# Reading a minibinder's interface with a Brassica zinc finger protein

The surface this binder covers belongs to a GRF-type zinc finger domain-containing protein from Brassica. It combines a helical patch of aromatic and aliphatic side chains, a histidine-bearing loop and acidic regions nearby.

Target (possibly one domain of the protein): MTDPYYADVKQHRRDADWRDCVLYAHHKIPKKCTCGGPIRLGTDEQGVSYYECKEFQDDGFHIRHRCFDAIEEELEELKEEVADQAKSRMKMEDEIKKMREEINLLKEFVKCPRCLINVLCYV

Starting binder, 89 residues: GVIKIKISRKEYRKLTKKQLKKFDKLSPKEEKEIIKEAKKILKKVDPVEVIDKNGNVLLRLTKEMLKKPPNRAYIFQVFQILYLIKKYQ

Modelled complex:
């Protein structure tokens, strides 16, 4: 007797395997072919290097990408990631600076009894 | 004739995520219609190629390709090519 939940999990895992293959086949430096097979380094007669499926057939299903193009894409996306992280860091630093200024204002406010009385009176 | 469709690898990956969601909603009958529609297009145009900015082939649809027994990944790739043909015509 098959548990309905367990049967669904088995089917989902089988479906996920081919989904990962199609999702990552053309990802920067390819890791797997759409067939699920491994990627190797190949060279054509002109000396051009390729990341290609071990079972490559020029059939439109197996992948083959020029190494230089794949590496350029990887570098471009890495540069974008670094730039995004630097921008996020600058925003966080600005927010921390503002928070410190607010804390310093509150510290001065608490140290001065007249300032504290004025705020309590304006409510 | 021949059809070549250019798309960046970034756009292709984004499309793949969206199209997988649509593909998961298809019935078995609708999946069979994907192959029938591809055969119709291939009577007029062979091959249909999807290439990136550098000329690397991302997908190719040919009559020879359709002679092979289909699996889910293959049917999905045909589904994707049919969408791209429709969008870029």
């Amino acid at each position: 007797m098959t548990d309905p939940y367990y049967a669904d999990v088995k089917q989902h895992r089988r479906d996920a395997d081919w989904r990962d293959c199609v999702l990552y086949a053309h990802h920067k430096i390819p890791k797997k072919c759409t067939c699920g097979g491994p990627i190797r380094l190949g060279t054509d007669e002109q000396g051009v290097s390729y990341y290609e499926c071990k079972e490559f057939q020029d059939d439109g299903f197996h992948i083959r990408h020029r190494c230089f193009d794949a590496i350029e894409e990887e570098l471009e996306e890495l540069k974008e990631e670094v730039a995004d992280q630097a921008k996020s860091r600058m925003k966080m630093e600005d927010e921390i600076k503002k928070m410190r200024e607010e804390i310093n204002l509150l510290k001065e406010f608490v140290k001065c009894p007249r300032c504290l009385i004025n705020v309590l009176c304006y409510v | 004739g021949v059809i070549k469709i250019k798309i960046s690898r970034k756009e292709y990956r984004k499309l793949t995520k969206k199209q997988l969601k649509k593909f998961d909603k298809l019935s078995p009958k609708e999946e069979k219609e994907i192959i029938k529609e591809a055969k119709k297009i291939l009577k007029k145009v062979d091959p249909v190629e999807v290439i990136d900015k550098n000329g690397n082939v991302l997908l190719r649809l040919t009559k020879e390709m359709l002679k092979k027994p289909p699996n889910r990944a293959y049917i999905f790739q045909v589904f994707q090519i049919l969408y791209l043909i429709k969008k870029y015509q």

At the start, the binder's first and fourth helices cover target Trp18 and Val22, and its fourth helix also meets target Phe61. All structures and binding effects here are computed, and none is a laboratory measurement. Each candidate is built on, and compared with, the best design so far.

## Candidate 1

Does R72E do anything to binding?

Prediction: Not really, it is about neutral. In the fourth helix, binder Arg72 pairs with target Asp15 but sits near the like-charged Arg19. Glu72 pairs with target Arg13 instead and still touches Trp18, so one salt bridge may simply replace another. The edit is not kept.

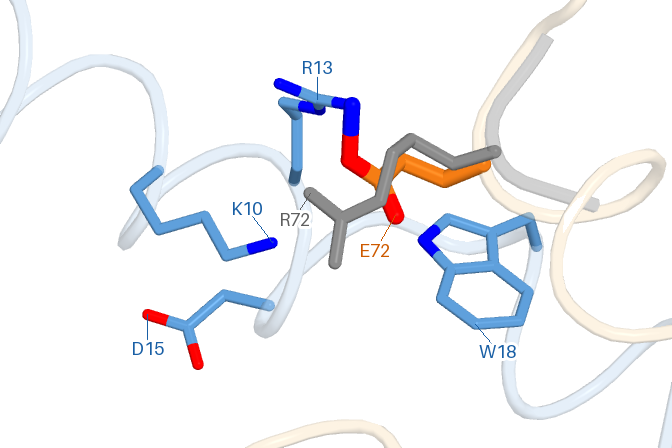
R72E near target Arg13, Asp15 and Trp18, with the old side chain gray, the new one orange and target residues blue. In every panel, a dashed line is a polar contact in that particular model; the text counts only contacts that most of the models share.

## Candidate 2

How does R9M+R13K+K17G alter the interaction?

Prediction: It is diminished. Binder Arg9 hydrogen-bonds to target Lys28 and His65 and pairs with Glu73, whereas Met9 only rests against His26. Binder Lys13 lacks the arginine's salt bridges to target Glu73 and Glu77. Position 17 hardly meets the target, but glycine could destabilize this first helix. Any of these may contribute, and the starting design stays.

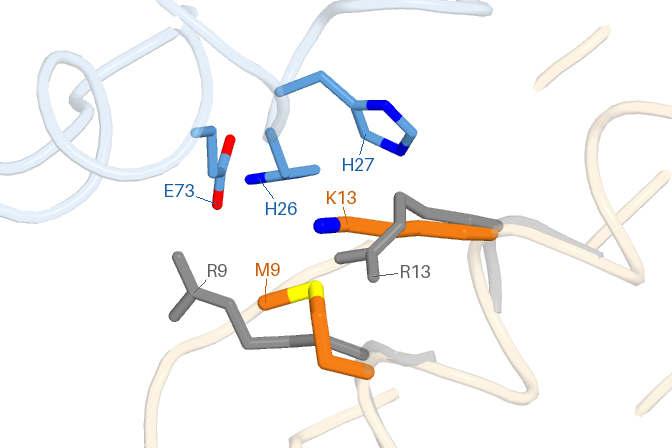
R9M+R13K near target His26, His27 and Glu73, with the old binder laid onto the new pose.

## Candidate 3

Would you expect L58Y+K68N+Y74L to loosen the binder's hold?

Prediction: Yes, greatly, and no reliable pose emerges. Beforehand, the binder's strand residue Leu58 lies against target His26, loop residue Lys68 pairs with Asp59, and helical Tyr74 meets Phe61. Added bulk, lost charge and a lost ring are all possible causes. The edits are dropped.

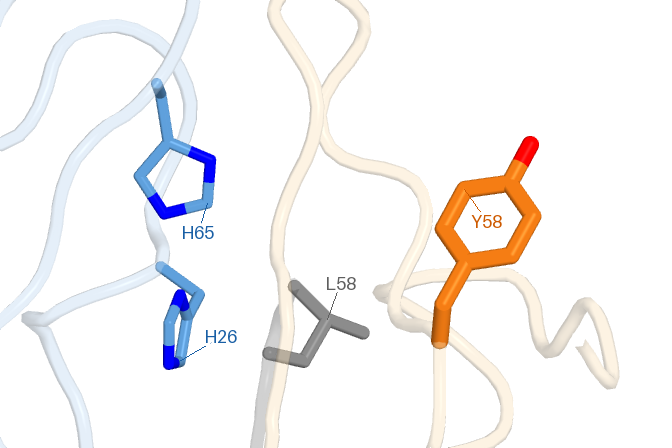
L58Y near target His26 and His65, with the variant laid onto the earlier pose.

## Candidate 4

Is R9K+R13I bad news for binding?

Prediction: No, it is roughly neutral. Binder Lys9 retains the salt bridge to target Glu73 and hydrogen-bonds to the His26 backbone. Binder Ile13 still touches target His27 but forms no salt bridges, suggesting that those at position 13 are dispensable here. The starting design stays.

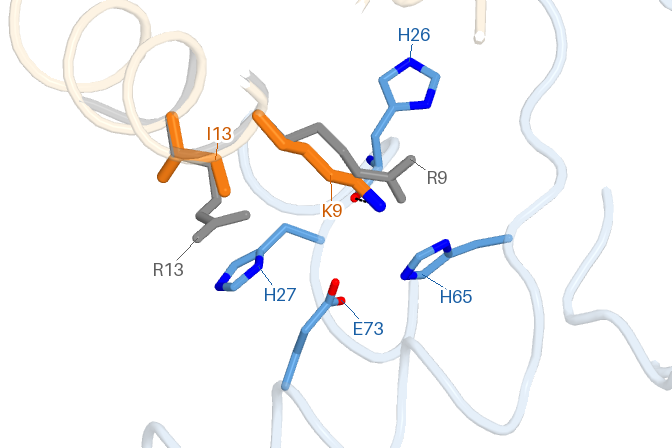
R9K+R13I near target His26, His27, His65 and Glu73, with the old binder laid onto the new pose.

## Candidate 5

Does T16Q+E33K+A73F affect binding at all?

Prediction: Yes, it weakens it, and the pose is uncertain. Binder Thr16 originally sits against target Val22 and Leu23, and Ala73 against Trp18 and Phe61, so larger replacements may crowd this patch. Binder Glu33 has no consistent target partner. None of the edits is kept.

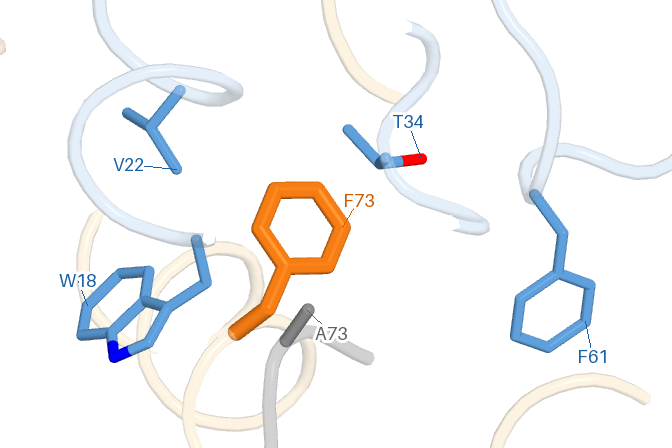
A73F near target Trp18, Val22, Thr34 and Phe61.

## Candidate 6

What does L20G+N54R+F76Y do to the interaction?

Prediction: It diminishes it, leaving no trustworthy pose. Binder Leu20 and Phe76 both cover target Trp18 and Val22. Glycine removes one nonpolar side chain, and tyrosine adds a hydroxyl to the other, either of which could spoil the fit. Binder Asn54, in a loop beside target Arg66 and Asp69, also changes. The set is discarded.

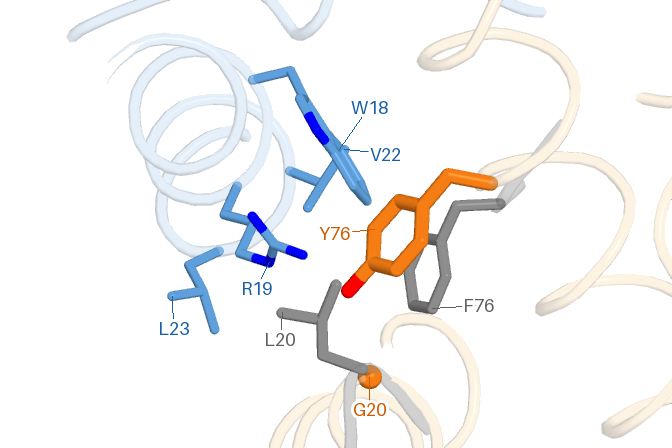
L20G+F76Y near target Trp18, Val22 and Leu23, with the variant laid onto the earlier pose.

## Candidate 7

Should L59A loosen the hold?

Prediction: No, it tightens it. Binder position 59, in the third strand, only grazes target Gly60 before and after. However, neighboring binder Arg60 now lies against Gly60 and forms a backbone-to-backbone hydrogen bond with it. The smaller side chain may let the strand settle closer. L59A is carried forward.

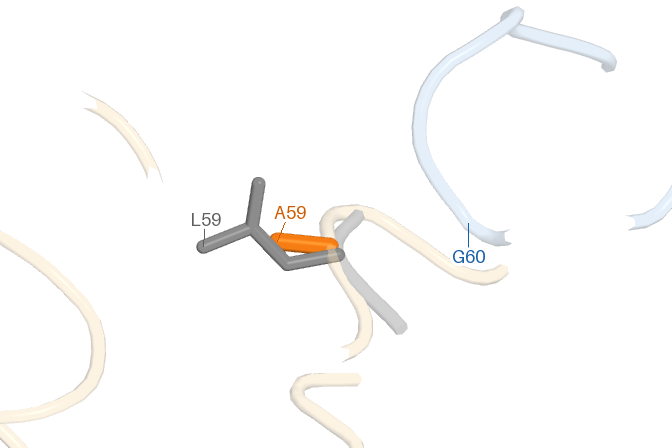
L59A beside target Gly60.

## Candidate 8

Does N54K+R72K spell trouble for binding?

Prediction: No, little changes. Binder Lys54 adds a salt bridge to target Glu72 and a backbone hydrogen bond to Arg66. Binder Lys72 stays on target Trp18 without the close approach to Arg19. The contacts do not explain why these apparent gains bring no benefit. Neither edit is kept.

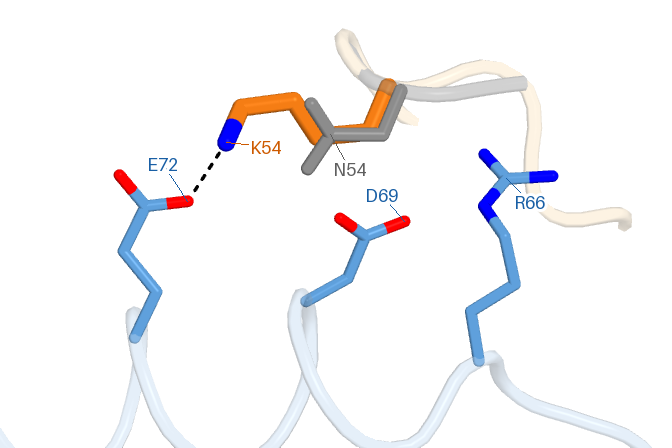
N54K near target Arg66, Asp69 and Glu72.

## Candidate 9

Does L58T+R72Y+F76V make any difference to binding?

Prediction: Yes, it strengthens it. Binder Tyr72 spreads across target Val9, His12, Arg13 and Trp18, hydrogen-bonds to Arg13, and removes the like-charge pairing with Arg19. Binder Val76 still covers target Trp18 and Val22, while Thr58 stays on His26 but loses a backbone hydrogen bond. The ring's broad contact is an appealing explanation, though its effect is not isolated. All three edits are carried forward.

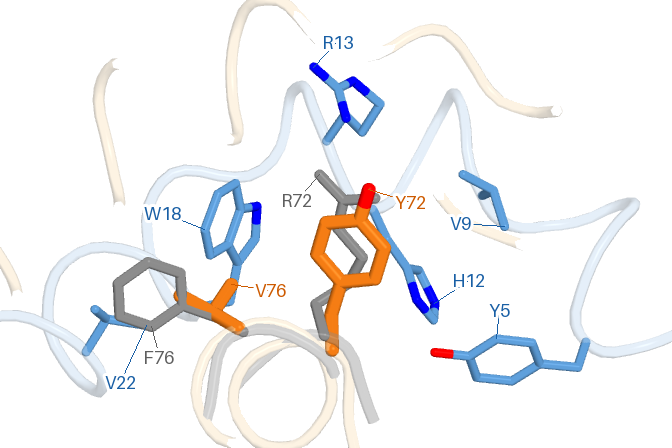
R72Y+F76V near target Val9, His12, Arg13, Trp18 and Val22, with the old binder laid onto the new pose.

## Candidate 10

How does T16I+D24E change the interaction?

Prediction: It is enhanced. In the first helix, binder Ile16 offers target Val22 a fully nonpolar partner in place of threonine. The longer binder Glu24 keeps the salt bridge to target Arg19 and now lies along that side chain, though a backbone hydrogen bond to target Arg13 disappears. Better packing at either position could account for the gain. Both edits are carried forward.

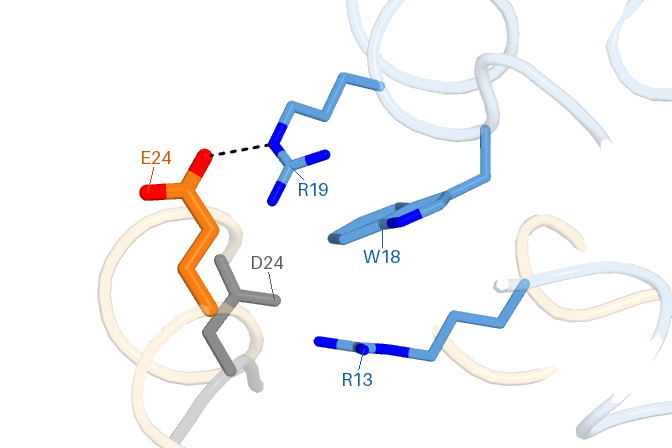
D24E near target Arg13, Trp18 and Arg19.

## Candidate 11

Would R9Q+I16F+N71L slacken the binder's grip?

Prediction: Yes, severely, and the complex cannot be placed with confidence. Gln9 removes the binder's charge beside target His26, His27 and His65, and Phe16 may be too bulky against Val22. In a binder loop, Leu71 cannot reproduce asparagine's side-chain hydrogen bond to the target Thr34 backbone. The edits are dropped.

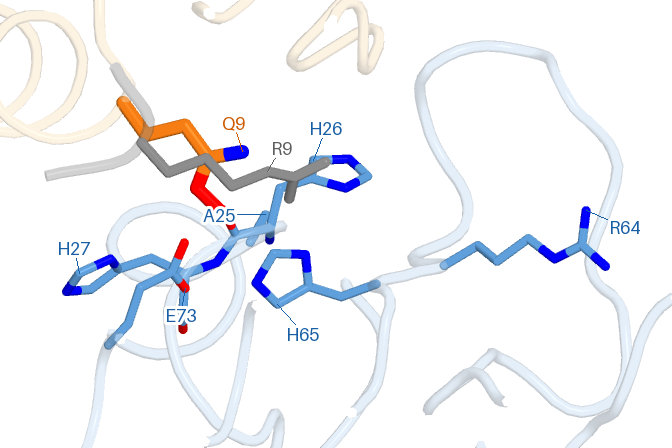
R9Q near target His26, His27, His65 and Glu73.

## Candidate 12

Is R9V+I35S bad for binding?

Prediction: Yes, binding suffers badly, with no dependable pose. Valine lacks the reach and hydrogen bonding that binder Arg9 brings to target His26. In the second helix, binder Ile35 covers target Tyr5, Tyr6 and Val9, a largely nonpolar patch that small, polar serine probably suits poorly. Neither edit is kept.

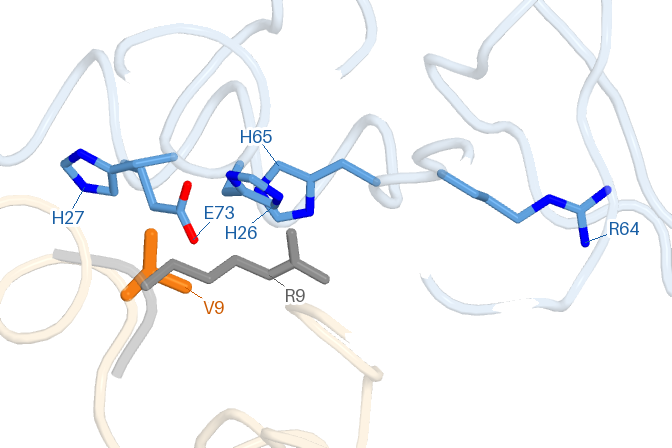
R9V near target His26, His27 and His65, with the variant laid onto the earlier pose.

## Candidate 13

Does K10H+Y12R+A73L have any effect on binding?

Prediction: Yes, it weakens it sharply, and the pose is unresolved. The edits replace binder Lys10, which pairs with target Glu80, and Tyr12, which rests on His26. Binder Ala73 lightly brushes target Trp18, Cys21, Val22 and Thr34, so leucine may lack room. The set is discarded.

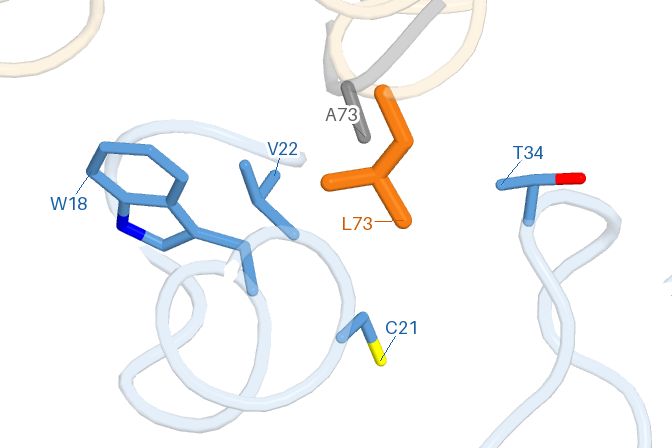
A73L near target Trp18, Cys21, Val22 and Thr34.

## Candidate 14

How does I16K+E31P+N54P affect the interaction?

Prediction: It is greatly diminished, and no convincing pose remains. Binder Lys16 would put charge beside target Val22. The prolines remove binder Glu31's salt bridge to target Arg13 and Asn54's hydrogen bond to Asp69, and may also distort the second helix and the loop. Nothing is carried forward.

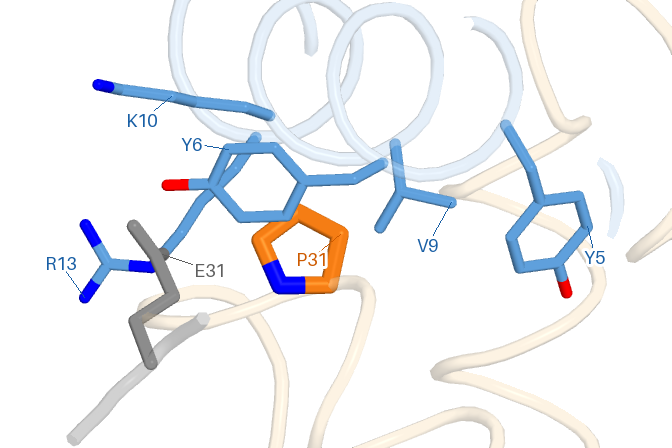
E31P near target Tyr6, Val9 and Arg13, with the variant laid onto the earlier pose.

## Candidate 15

Would you expect R60Y+N71S+Y72Q to loosen the hold?

Prediction: Yes, by a wide margin. Binder Tyr60 keeps the backbone link to target Gly60 but trades the Asp58 salt bridge for a hydrogen bond. Binder Ser71 loses target His12 and Thr34, and Gln72 loses Val9 and His12. Binder Ile35 also leaves its patch, suggesting a wider loss of fit. The edits are dropped.

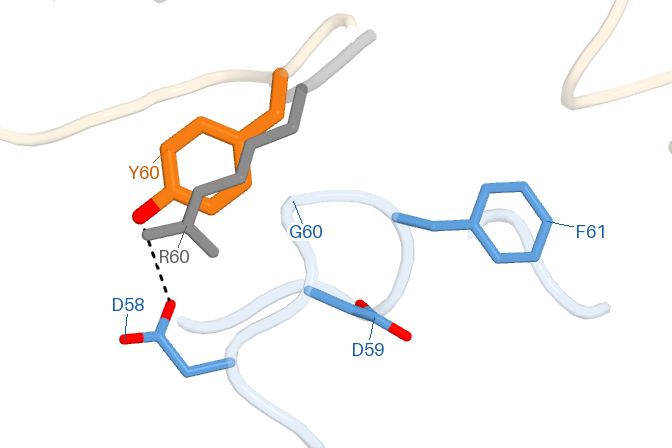
R60Y near target Asp58, Asp59, Gly60 and Phe61.

## Candidate 16

Is R13S+Y74F bad news for the binder?

Prediction: Yes, binding suffers. Binder Ser13 still touches target His27 but loses Tyr24 and the hydrogen bond to the Leu23 backbone. Binder Phe74 keeps target Phe61 but loses Thr34 and Cys35, hinting that tyrosine's hydroxyl extends its reach. Either loss could matter, and neither edit is kept.

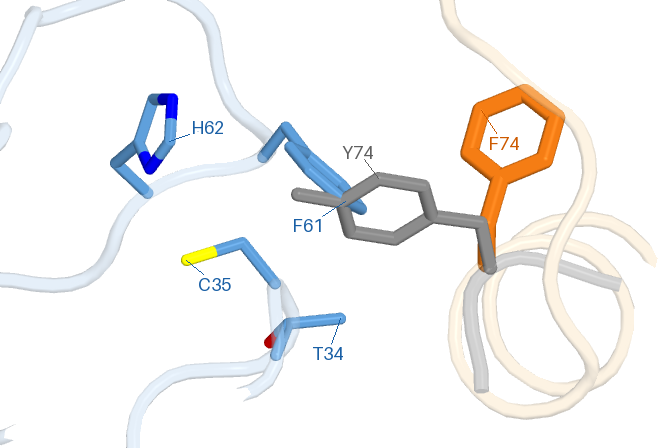
Y74F near target Thr34, Cys35 and Phe61.

## Candidate 17

Does E24D+T58L+Y74I change binding?

Prediction: Yes, it weakens it greatly. Binder Asp24 keeps its salt bridge to target Arg19 but no longer packs along it, and both Asp24 and Leu58 regain backbone hydrogen bonds. Binder Ile74 loses target Thr34 and Cys35, while Ile35 loses Tyr5 and Tyr6. The lost packing may outweigh the restored bonds. The edits are discarded.

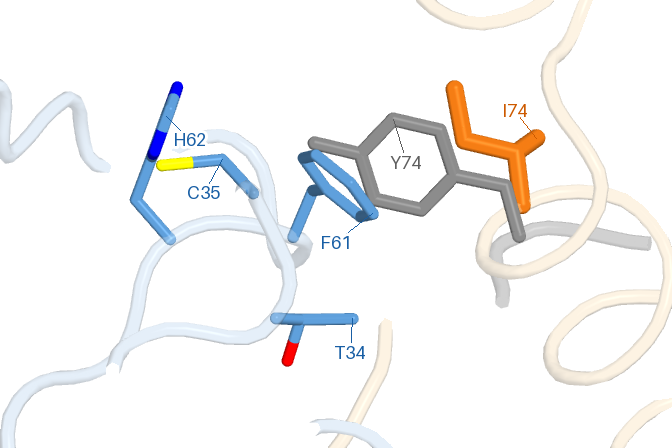
Y74I near target Thr34, Cys35 and Phe61.

## The overall best design

Candidate 10 is the best overall, carrying T16I+D24E+L58T+L59A+R72Y+F76V. It is predicted to bind far better than the starting design, with a confidently modelled interface.

Final binder: GVIKIKISRKEYRKLIKKQLKKFEKLSPKEEKEIIKEAKKILKKVDPVEVIDKNGNVTARLTKEMLKKPPNYAYIVQVFQILYLIKKYQ

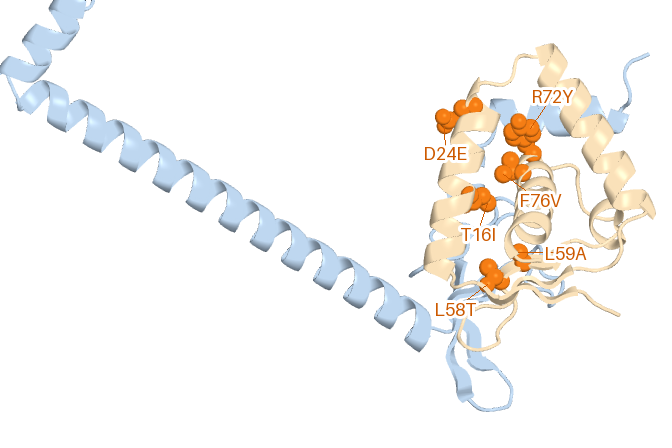
The final complex, with the target pale blue, the binder pale orange and side chains that differ from the start as orange spheres.

## What this target wants from a binder

The predictions favor nonpolar cover over target Trp18 and Val22, supplied by binder Ile16, Leu20 and Val76. They also favor tyrosine at binder position 72 and isoleucine at 35, which extend that cover toward target Val9, Tyr5 and Tyr6. Binder Tyr74 spans target Thr34, Cys35 and Phe61, and small Ala59 appears to help Arg60 meet the target backbone at Gly60.

Around this core, the favored designs keep a long, positive side chain at binder position 9, beside target His26. Binder Lys10, Arg60 and Lys68 pair with target Glu80, Asp58 and Asp59, while binder Glu24 and Glu31 pair with target Arg19 and Arg13.

The predictions disfavor sets that enlarge binder Ala73, replace Tyr74, remove the charge at position 9, or put glycine or proline into interface helices. These warnings come from combined edits, so individual blame remains uncertain. An extra salt bridge or hydrogen bond does not guarantee a predicted gain.